Scientist: The target is a CENP-V/GFA domain-containing protein: MATHQGGCQCGQVRYTVEVELDNLITCNCSRCGKLGSILAFAPASAFTLQQGGEALTEYRFNTHKISHLFCQTCGIESFGRGVGPGGAEMAAINVRCLDDVDVFALKPHQFDGKSR

The starting minibinder is: NERFKELLKKVEELGKFNKSSEEYRKILIKILKELQKASEEFYDYNEKIMDEIYMKANQAIAYARLSPDDLDSIKAYLKEIKKDLEFLLQ

Structure prediction before any mutation:
Amino acid sequence: MATHQGGCQCGQVRYTVEVELDNLITCNCSRCGKLGSILAFAPASAFTLQQGGEALTEYRFNTHKISHLFCQTCGIESFGRGVGPGGAEMAAINVRCLDDVDVFALKPHQFDGKSR
Amino acid sequence: NERFKELLKKVEELGKFNKSSEEYRKILIKILKELQKASEEFYDYNEKIMDEIYMKANQAIAYARLSPDDLDSIKAYLKEIKKDLEFLLQ
């Protein structure tokens, strides 16, 4: 079990999260494909926003339950929030934005979000 | 498919637990990973349902690792996976 720190590019958004990096997802949907995000999911209780909540802008599209949160200054979506079955609250972590992650070592599962 | 019938039975048994334990957590994670492997191996049979199983198992593993005492959330994931497996096997 590993605790990671992450955030946006300009430094206004900072957080910590406990998450394993062995079960990652990429998605080719219209937003994730353009962002190039690599996602890990964690329960909301494993995520702590340390600063920058006021710098976040929320974007929602489609009927998906994920709130896309990006820094209003630098534009980076370093995490999102969602709700799963039974009201299970989740953080969707863009692991490219974690401080100590070797992106070239990541092996994400490709999820086809574009094919309807 | 005989593998998904076996996995359905295991998911049903895991959904009936009343107490979190380290042994239960290890078995739960093992079965969830088997679901992910099966969904990848048999993806072409029903791409939409296999994506659903894979994603729910991904998130349920996160709960089993990080919030193992949140049995309500874990059971909710197992119920949804059970529905996916039942649809797949009908």

Colleague: All structures and outcomes here are computed predictions, not measurements.

Scientist: The first round is Y63Q. The binder's Y63, on helix 3, lies against target P43, A88 and M90 and hydrogen-bonds to the backbone of E89. Is this variant worth pursuing for binding?

Colleague: No, it's predicted to bind worse, so the starting design remains the reference. Glutamine only grazes target P43 and M90 and loses the hydrogen bond. This largely nonpolar patch probably prefers a broad ring to a polar amide.

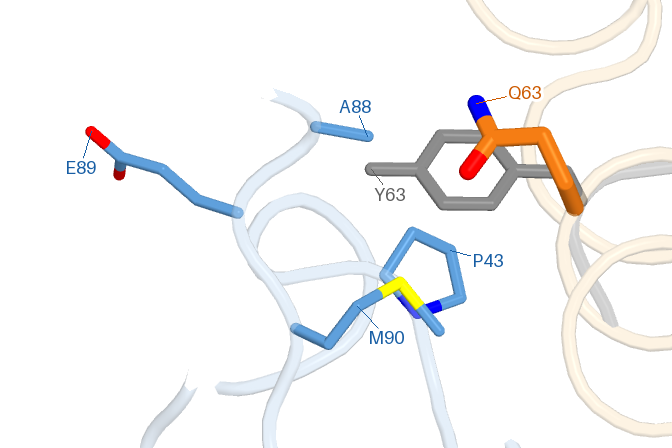
Y63Q beside target P43, A88, E89 and M90, with the old side chain gray, the new one orange and target residues blue. Dashes in these pictures mark polar contacts in a single prediction; the text follows the consensus of the predictions, so the two can differ.

Scientist: E2, on binder helix 1, has no lasting contact with the target. Were the binder to carry E2L, how would it fare?

Colleague: Likely better than the reference, and it becomes the new one. Leucine makes no steady contact either, so the interface doesn't explain the gain.

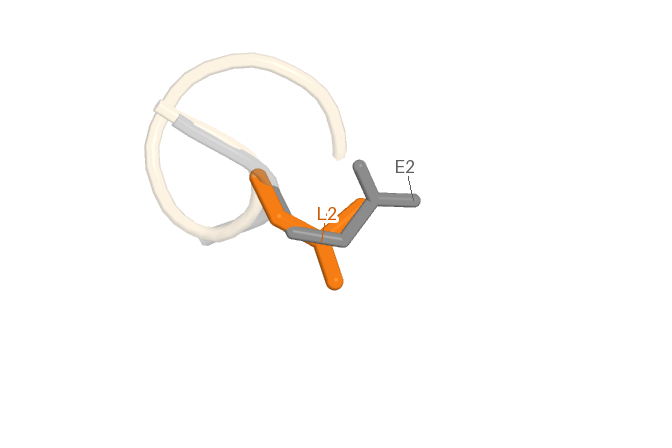
E2L, with no target residue close enough to be drawn.

Scientist: Binder E40 hydrogen-bonds to target H109, L66 touches target M1, E18, A42, P43 and A46, and Y77 rests on target P85 and A88. What do E40P, L66H and Y77M together do to affinity?

Colleague: Nothing meaningful; predicted affinity holds steady, and the reference stays. P40 loses target H109 and M77 keeps only P85, while H66 hydrogen-bonds to target E18 and S45. Elsewhere, binder K33 gains a salt bridge to target D22, but binder Y63 and S67 lose hydrogen bonds. Gains and losses may cancel.

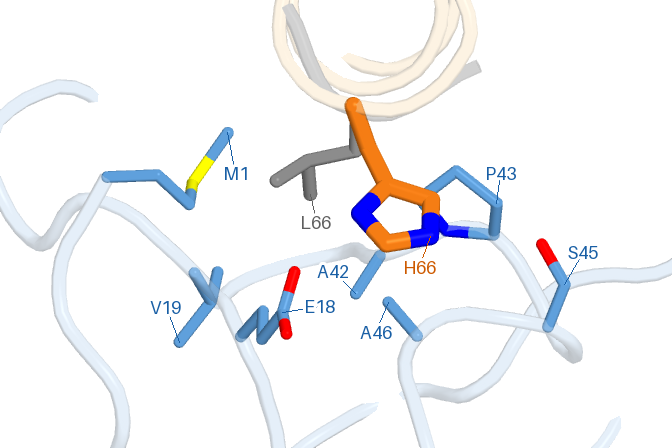
L66H among target M1, E18, P43, S45 and A46.

Scientist: Binder Y54 contacts target I25, H109 and F111, L66 covers the patch around target P43, and A76 meets target P85. True or false: Y54A with L66I and A76V strengthens binding.

Colleague: False; predicted binding gets far weaker, and the set is dropped. A54 no longer reaches the target, I66 loses target E18 and A42, and V76 still meets P85. Binder Y63 and S67 also lose their hydrogen bonds. Removing the large ring at 54 is a plausible cause, though it isn't isolated.

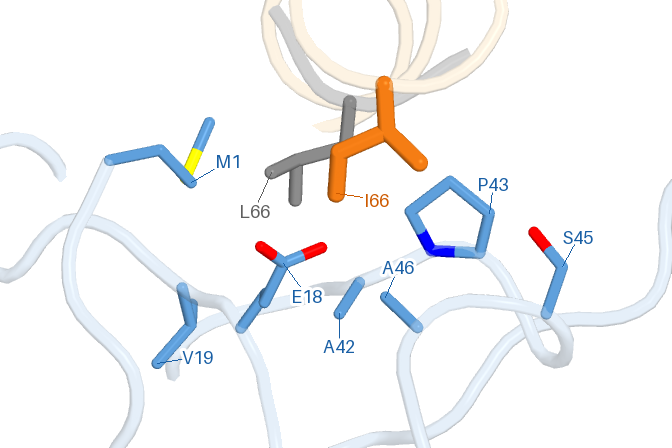
L66I among target M1, E18, A42, P43 and A46.

Scientist: Next come F4M, Y54W and Y63F. Binder F4 has no steady target partner, while Y54 sits against target I25, H109 and F111, and Y63 against P43, A88, E89 and M90. Is this variant worth pursuing?

Colleague: Not for binding; the prediction is about the same, so it isn't kept. W54 retains target I25 and H109, and F63 retains P43 and A88 without the bond to E89. Set beside Y63Q, this suggests the ring matters more than the hydroxyl.

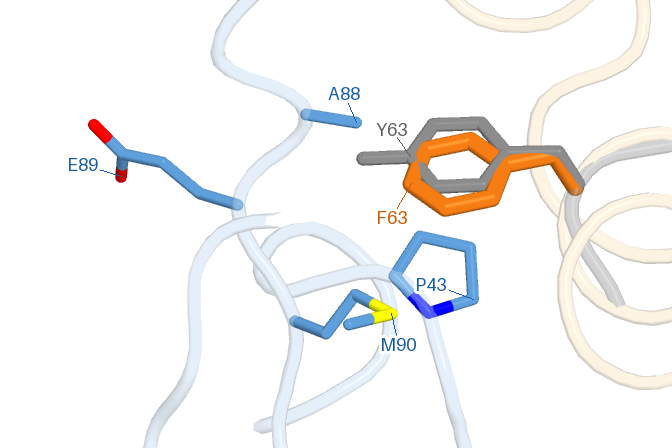
Y63F beside target P43, A88, E89 and M90.

Scientist: Binder N58 hydrogen-bonds to both backbone and side chain of target N23 and touches I25. Binder E52 skims target R116, and E80 leans on target P85. How would a binder carrying E52W, N58M and E80Y fare?

Colleague: Likely worse than the reference, which stands. W52 finds no steady partner and Y80 stays on target P85. M58 touches target N23, L24, I25 and F41 but makes neither hydrogen bond. Nonpolar contact may be a poor trade for those bonds, although the other substitutions could contribute.

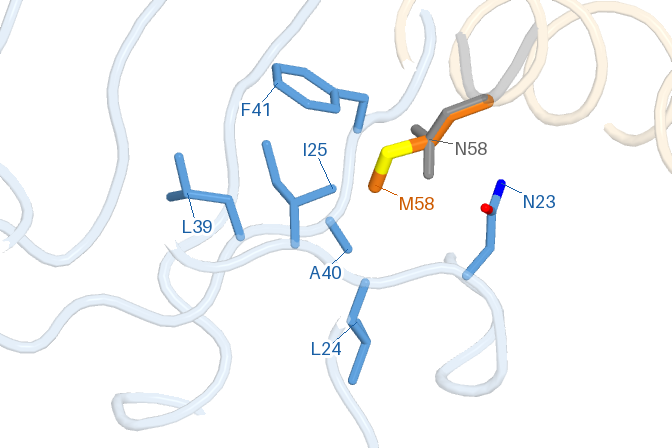
N58M near target N23, L24, I25 and F41.

Scientist: Binder K33 only brushes target D22, L66 spans target M1, E18, A42, P43 and A46, and D72 has no stable contact. What do K33R, L66A and D72K do to affinity?

Colleague: They raise it in the prediction, and all three join the reference. R33 hydrogen-bonds to target N23, A66 keeps only P43, and K72 just reaches G86. Binder R65 also settles against target M1, perhaps using room the leucine vacates. No substitution can take sole credit, but bulk at 66 appears dispensable.

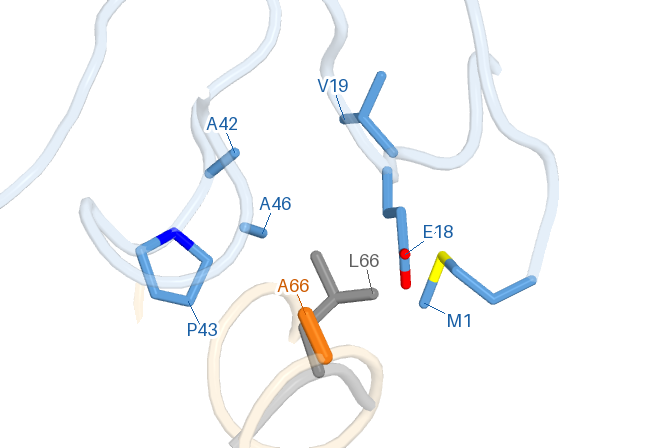
L66A among target M1, E18, A42, P43 and A46.

Scientist: Back to binder N58, with its hydrogen bonds to target N23 and contact with I25. True or false: N58Q alone strengthens binding.

Colleague: False; modelled binding gets much weaker, so asparagine stays. Glutamine keeps the bond to the target's N23 backbone and reaches F41, but loses the side-chain bond and I25. The amide is the same, just one carbon farther out, so this site seems to demand exact reach as well as polarity.

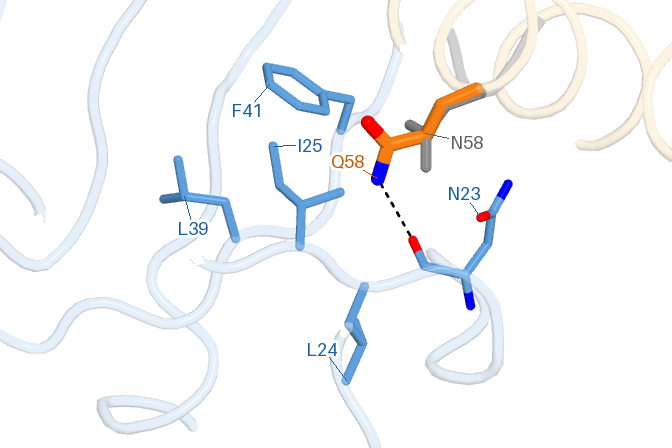
N58Q near target N23, I25 and F41.

Scientist: E40, on binder helix 2, both presses against and hydrogen-bonds to target H109. Is E40D worth pursuing?

Colleague: Not for binding, which is predicted to be unchanged, so E40 stays. The shorter aspartate keeps the hydrogen bond and gives up the packing, which apparently adds little.

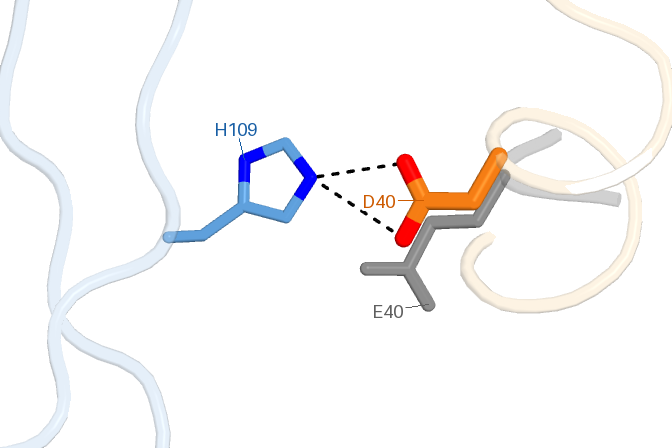
E40D beside target H109.

Scientist: Binder L14 on helix 1, and L28 and E41 on helix 2, make no sustained target contact. How would the binder fare with L14I, L28A and E41K?

Colleague: Likely worse than the reference, so none is kept. The new residues don't engage the target either, yet binder S67 loses target P43 and binder Y77 loses target A88. Changing the leucines might disturb how the binder's helices fit together, but the contacts don't establish that.

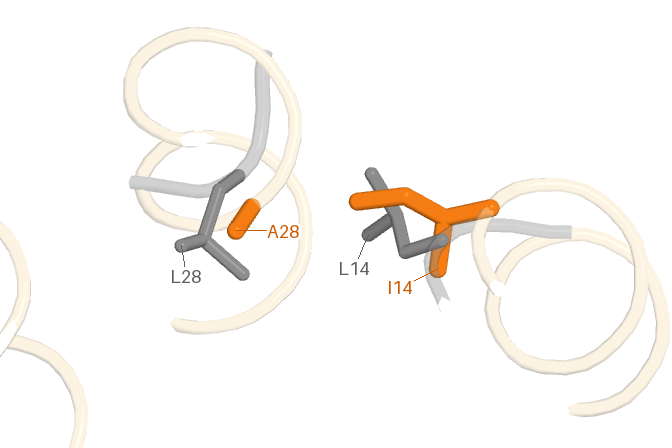
L14I and L28A, with no target residue close enough to be drawn.

Scientist: This round puts Y63Q into the current reference, where Y63 still touches target P43, A88 and M90 and bonds to E89. What does it do to affinity here?

Colleague: It lowers predicted affinity again and is discarded. Q63 holds only target P43, while binder S67 and Y77 lose contact with target P43 and A88, respectively. The same result in two backgrounds supports a preference for a ring.

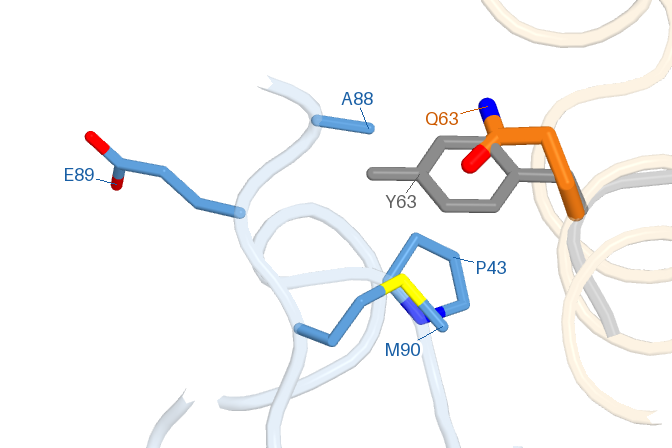
Y63Q beside target P43, A88, E89 and M90.

Scientist: Binder R33 hydrogen-bonds to target N23, I49 has no regular target partner, and S67, in a binder loop, touches target P43 and bonds to S45. True or false: R33K, I49K and S67A strengthen binding.

Colleague: False; computed binding is essentially unchanged, and the reference holds. K33 loses target N23 and merely brushes D22, K49 stays unengaged, and A67 keeps target P43 without the S45 bond. Neither hydrogen bond looks essential, which cautions against crediting R33 for the earlier gain.

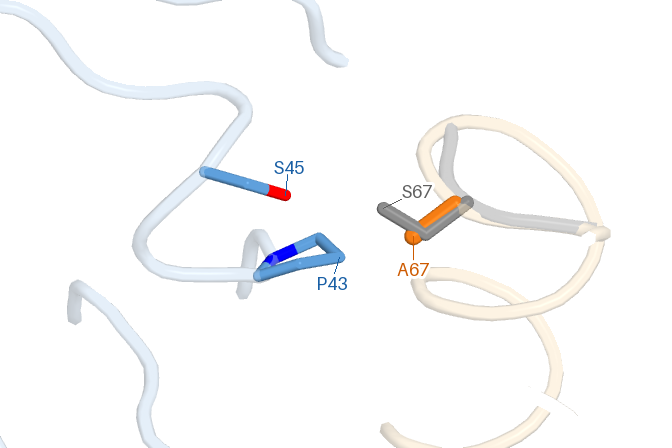
S67A beside target P43 and S45.

Scientist: Now R33V, A76V and Y77E. Binder R33 bonds to target N23, while on helix 4, A76 and Y77 lie against target P85, with Y77 also reaching A88. Is this variant worth pursuing?

Colleague: No, it's predicted to bind far worse and is set aside. The binder can't be placed reliably on the target, so there are no new contacts to interpret. A charged glutamate would plausibly suit that proline and alanine poorly, but either valine could also matter.

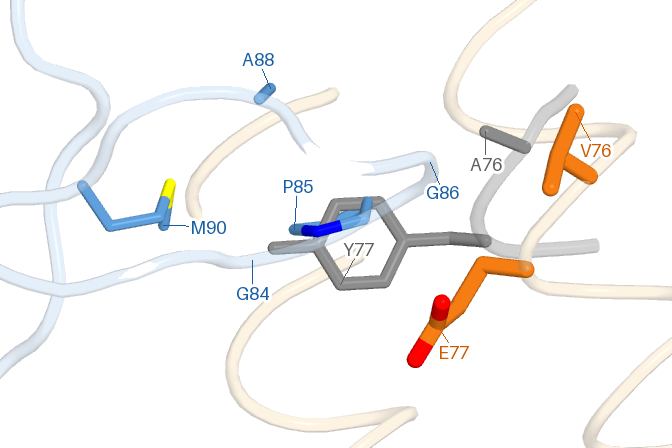
Y77E and A76V near target G84, P85, G86 and A88.

Scientist: A62, on binder helix 3, makes only faint contact with target F41, A42 and P43. Were the binder to carry A62L, how would it fare?

Colleague: Likely far worse than the reference, so alanine stays. Leucine does press against target F41 and A42, but binder R65 loses target M1, and binder S67 loses target P43 and S45. The larger side chain probably acts as a wedge, lifting the end of the helix away.

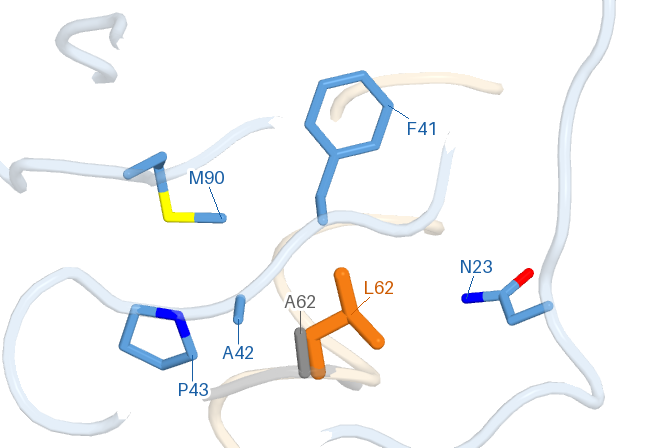
A62L near target F41, A42 and P43.

Scientist: Binder Q36 hydrogen-bonds to target N23, D51 touches target F111 and forms a salt bridge with R116, and S73 grazes target A88. What do Q36M, D51A and S73N do to affinity?

Colleague: They're expected to lower it and aren't carried forward. A51 keeps target F111 but loses the salt bridge, and neither M36 nor binder R33 bonds to target N23. N73 meets target A88, and binder Y43 gains bonds to target D112 and S115. Those gains apparently don't offset the lost polar links.

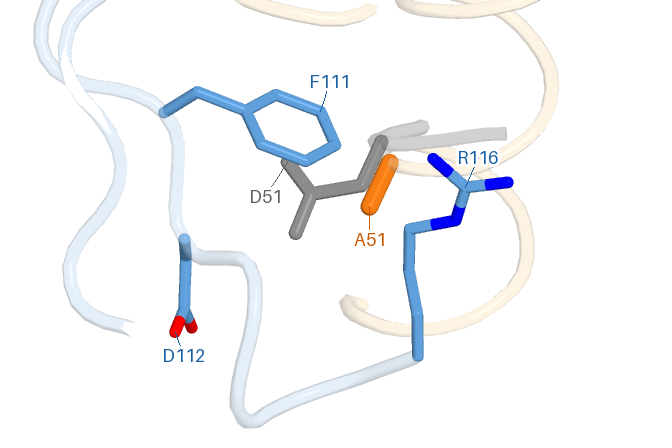
D51A near target F111, D112 and R116.

Scientist: Binder D51 engages target F111 and R116, while binder A76 and E80 both touch target P85. True or false: D51M, A76P and E80K strengthen binding.

Colleague: False; predicted binding weakens, and the reference stays. M51 keeps target F111 without the salt bridge. P76 and K80 still meet target P85, with P76 adding G86, but binder S67 loses its target contacts. Both rounds that remove D51 fare worse, hinting that its charge matters, though proline could also distort helix 4.

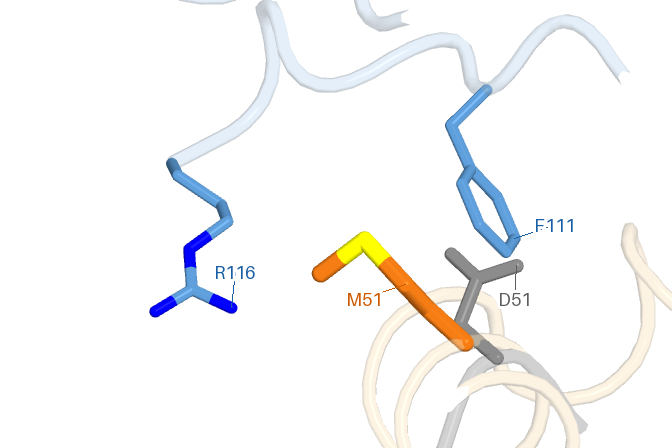
D51M beside target F111 and R116.

Scientist: The binder's E23, on helix 2, has no persistent target contact. Is E23K worth pursuing?

Colleague: Not for binding; the prediction is on par with the reference, and it isn't adopted. Lysine doesn't engage the target either, which may be why reversing the charge matters so little.

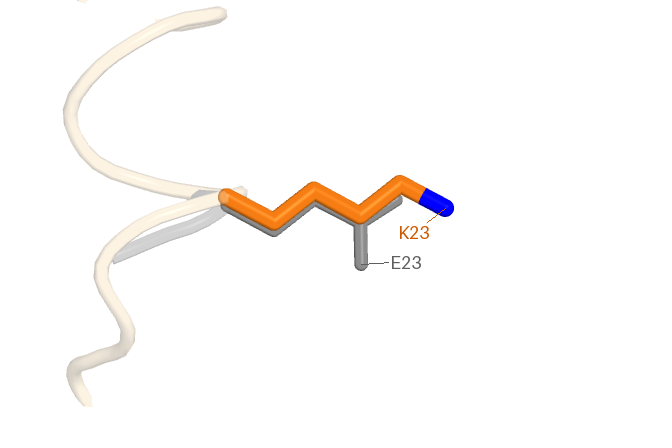
E23K, with no target residue close enough to be drawn.

Scientist: Which design comes out best overall?

Colleague: The one carrying E2L, K33R, L66A and D72K. It's predicted to bind far better than the start, with a confidently modelled interface: NLRFKELLKKVEELGKFNKSSEEYRKILIKILRELQKASEEFYDYNEKIMDEIYMKANQAIAYARASPDDLKSIKAYLKEIKKDLEFLLQ

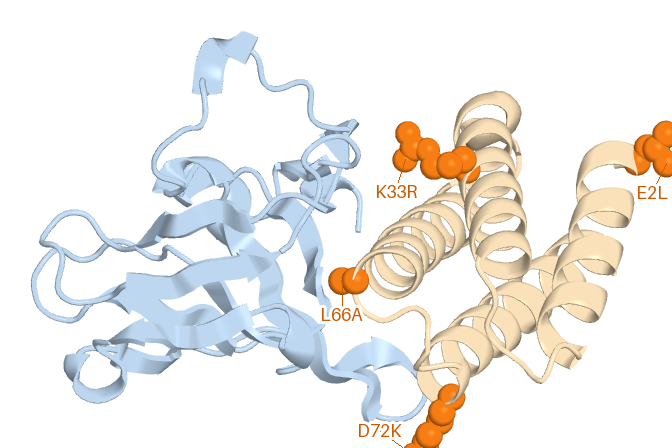
The final complex, with the target pale blue, the binder pale orange and side chains that differ from the start as orange spheres.

Scientist: So what does this target want from a binder?

Colleague: The predictions favor an interface built around binder helix 3. The clearest preferences are asparagine at 58, sized to bond with target N23; a small residue at 62, facing target F41 and A42; and an aromatic ring at 63, over target P43 and A88. Combined substitutions also suggest an aromatic at 54 for target I25 and H109, and an acid at 51 for target R116. Alanine suffices at 66.

Binder M55 and Q59 cover the nonpolar surface around target F41, and binder R65 pairs with target D22, though none of these is varied. On the flanks, helix 2 offers hydrogen bonds to target N23 and H109, while binder A76 and Y77 offer nonpolar surface to target P85.

The predictions argue against lengthening 58, enlarging 62 or trading the ring at 63 for an amide. Less certainly, they disfavor stripping the ring from 54, neutralizing 51, placing a charge at 77, or putting valine or proline at 76.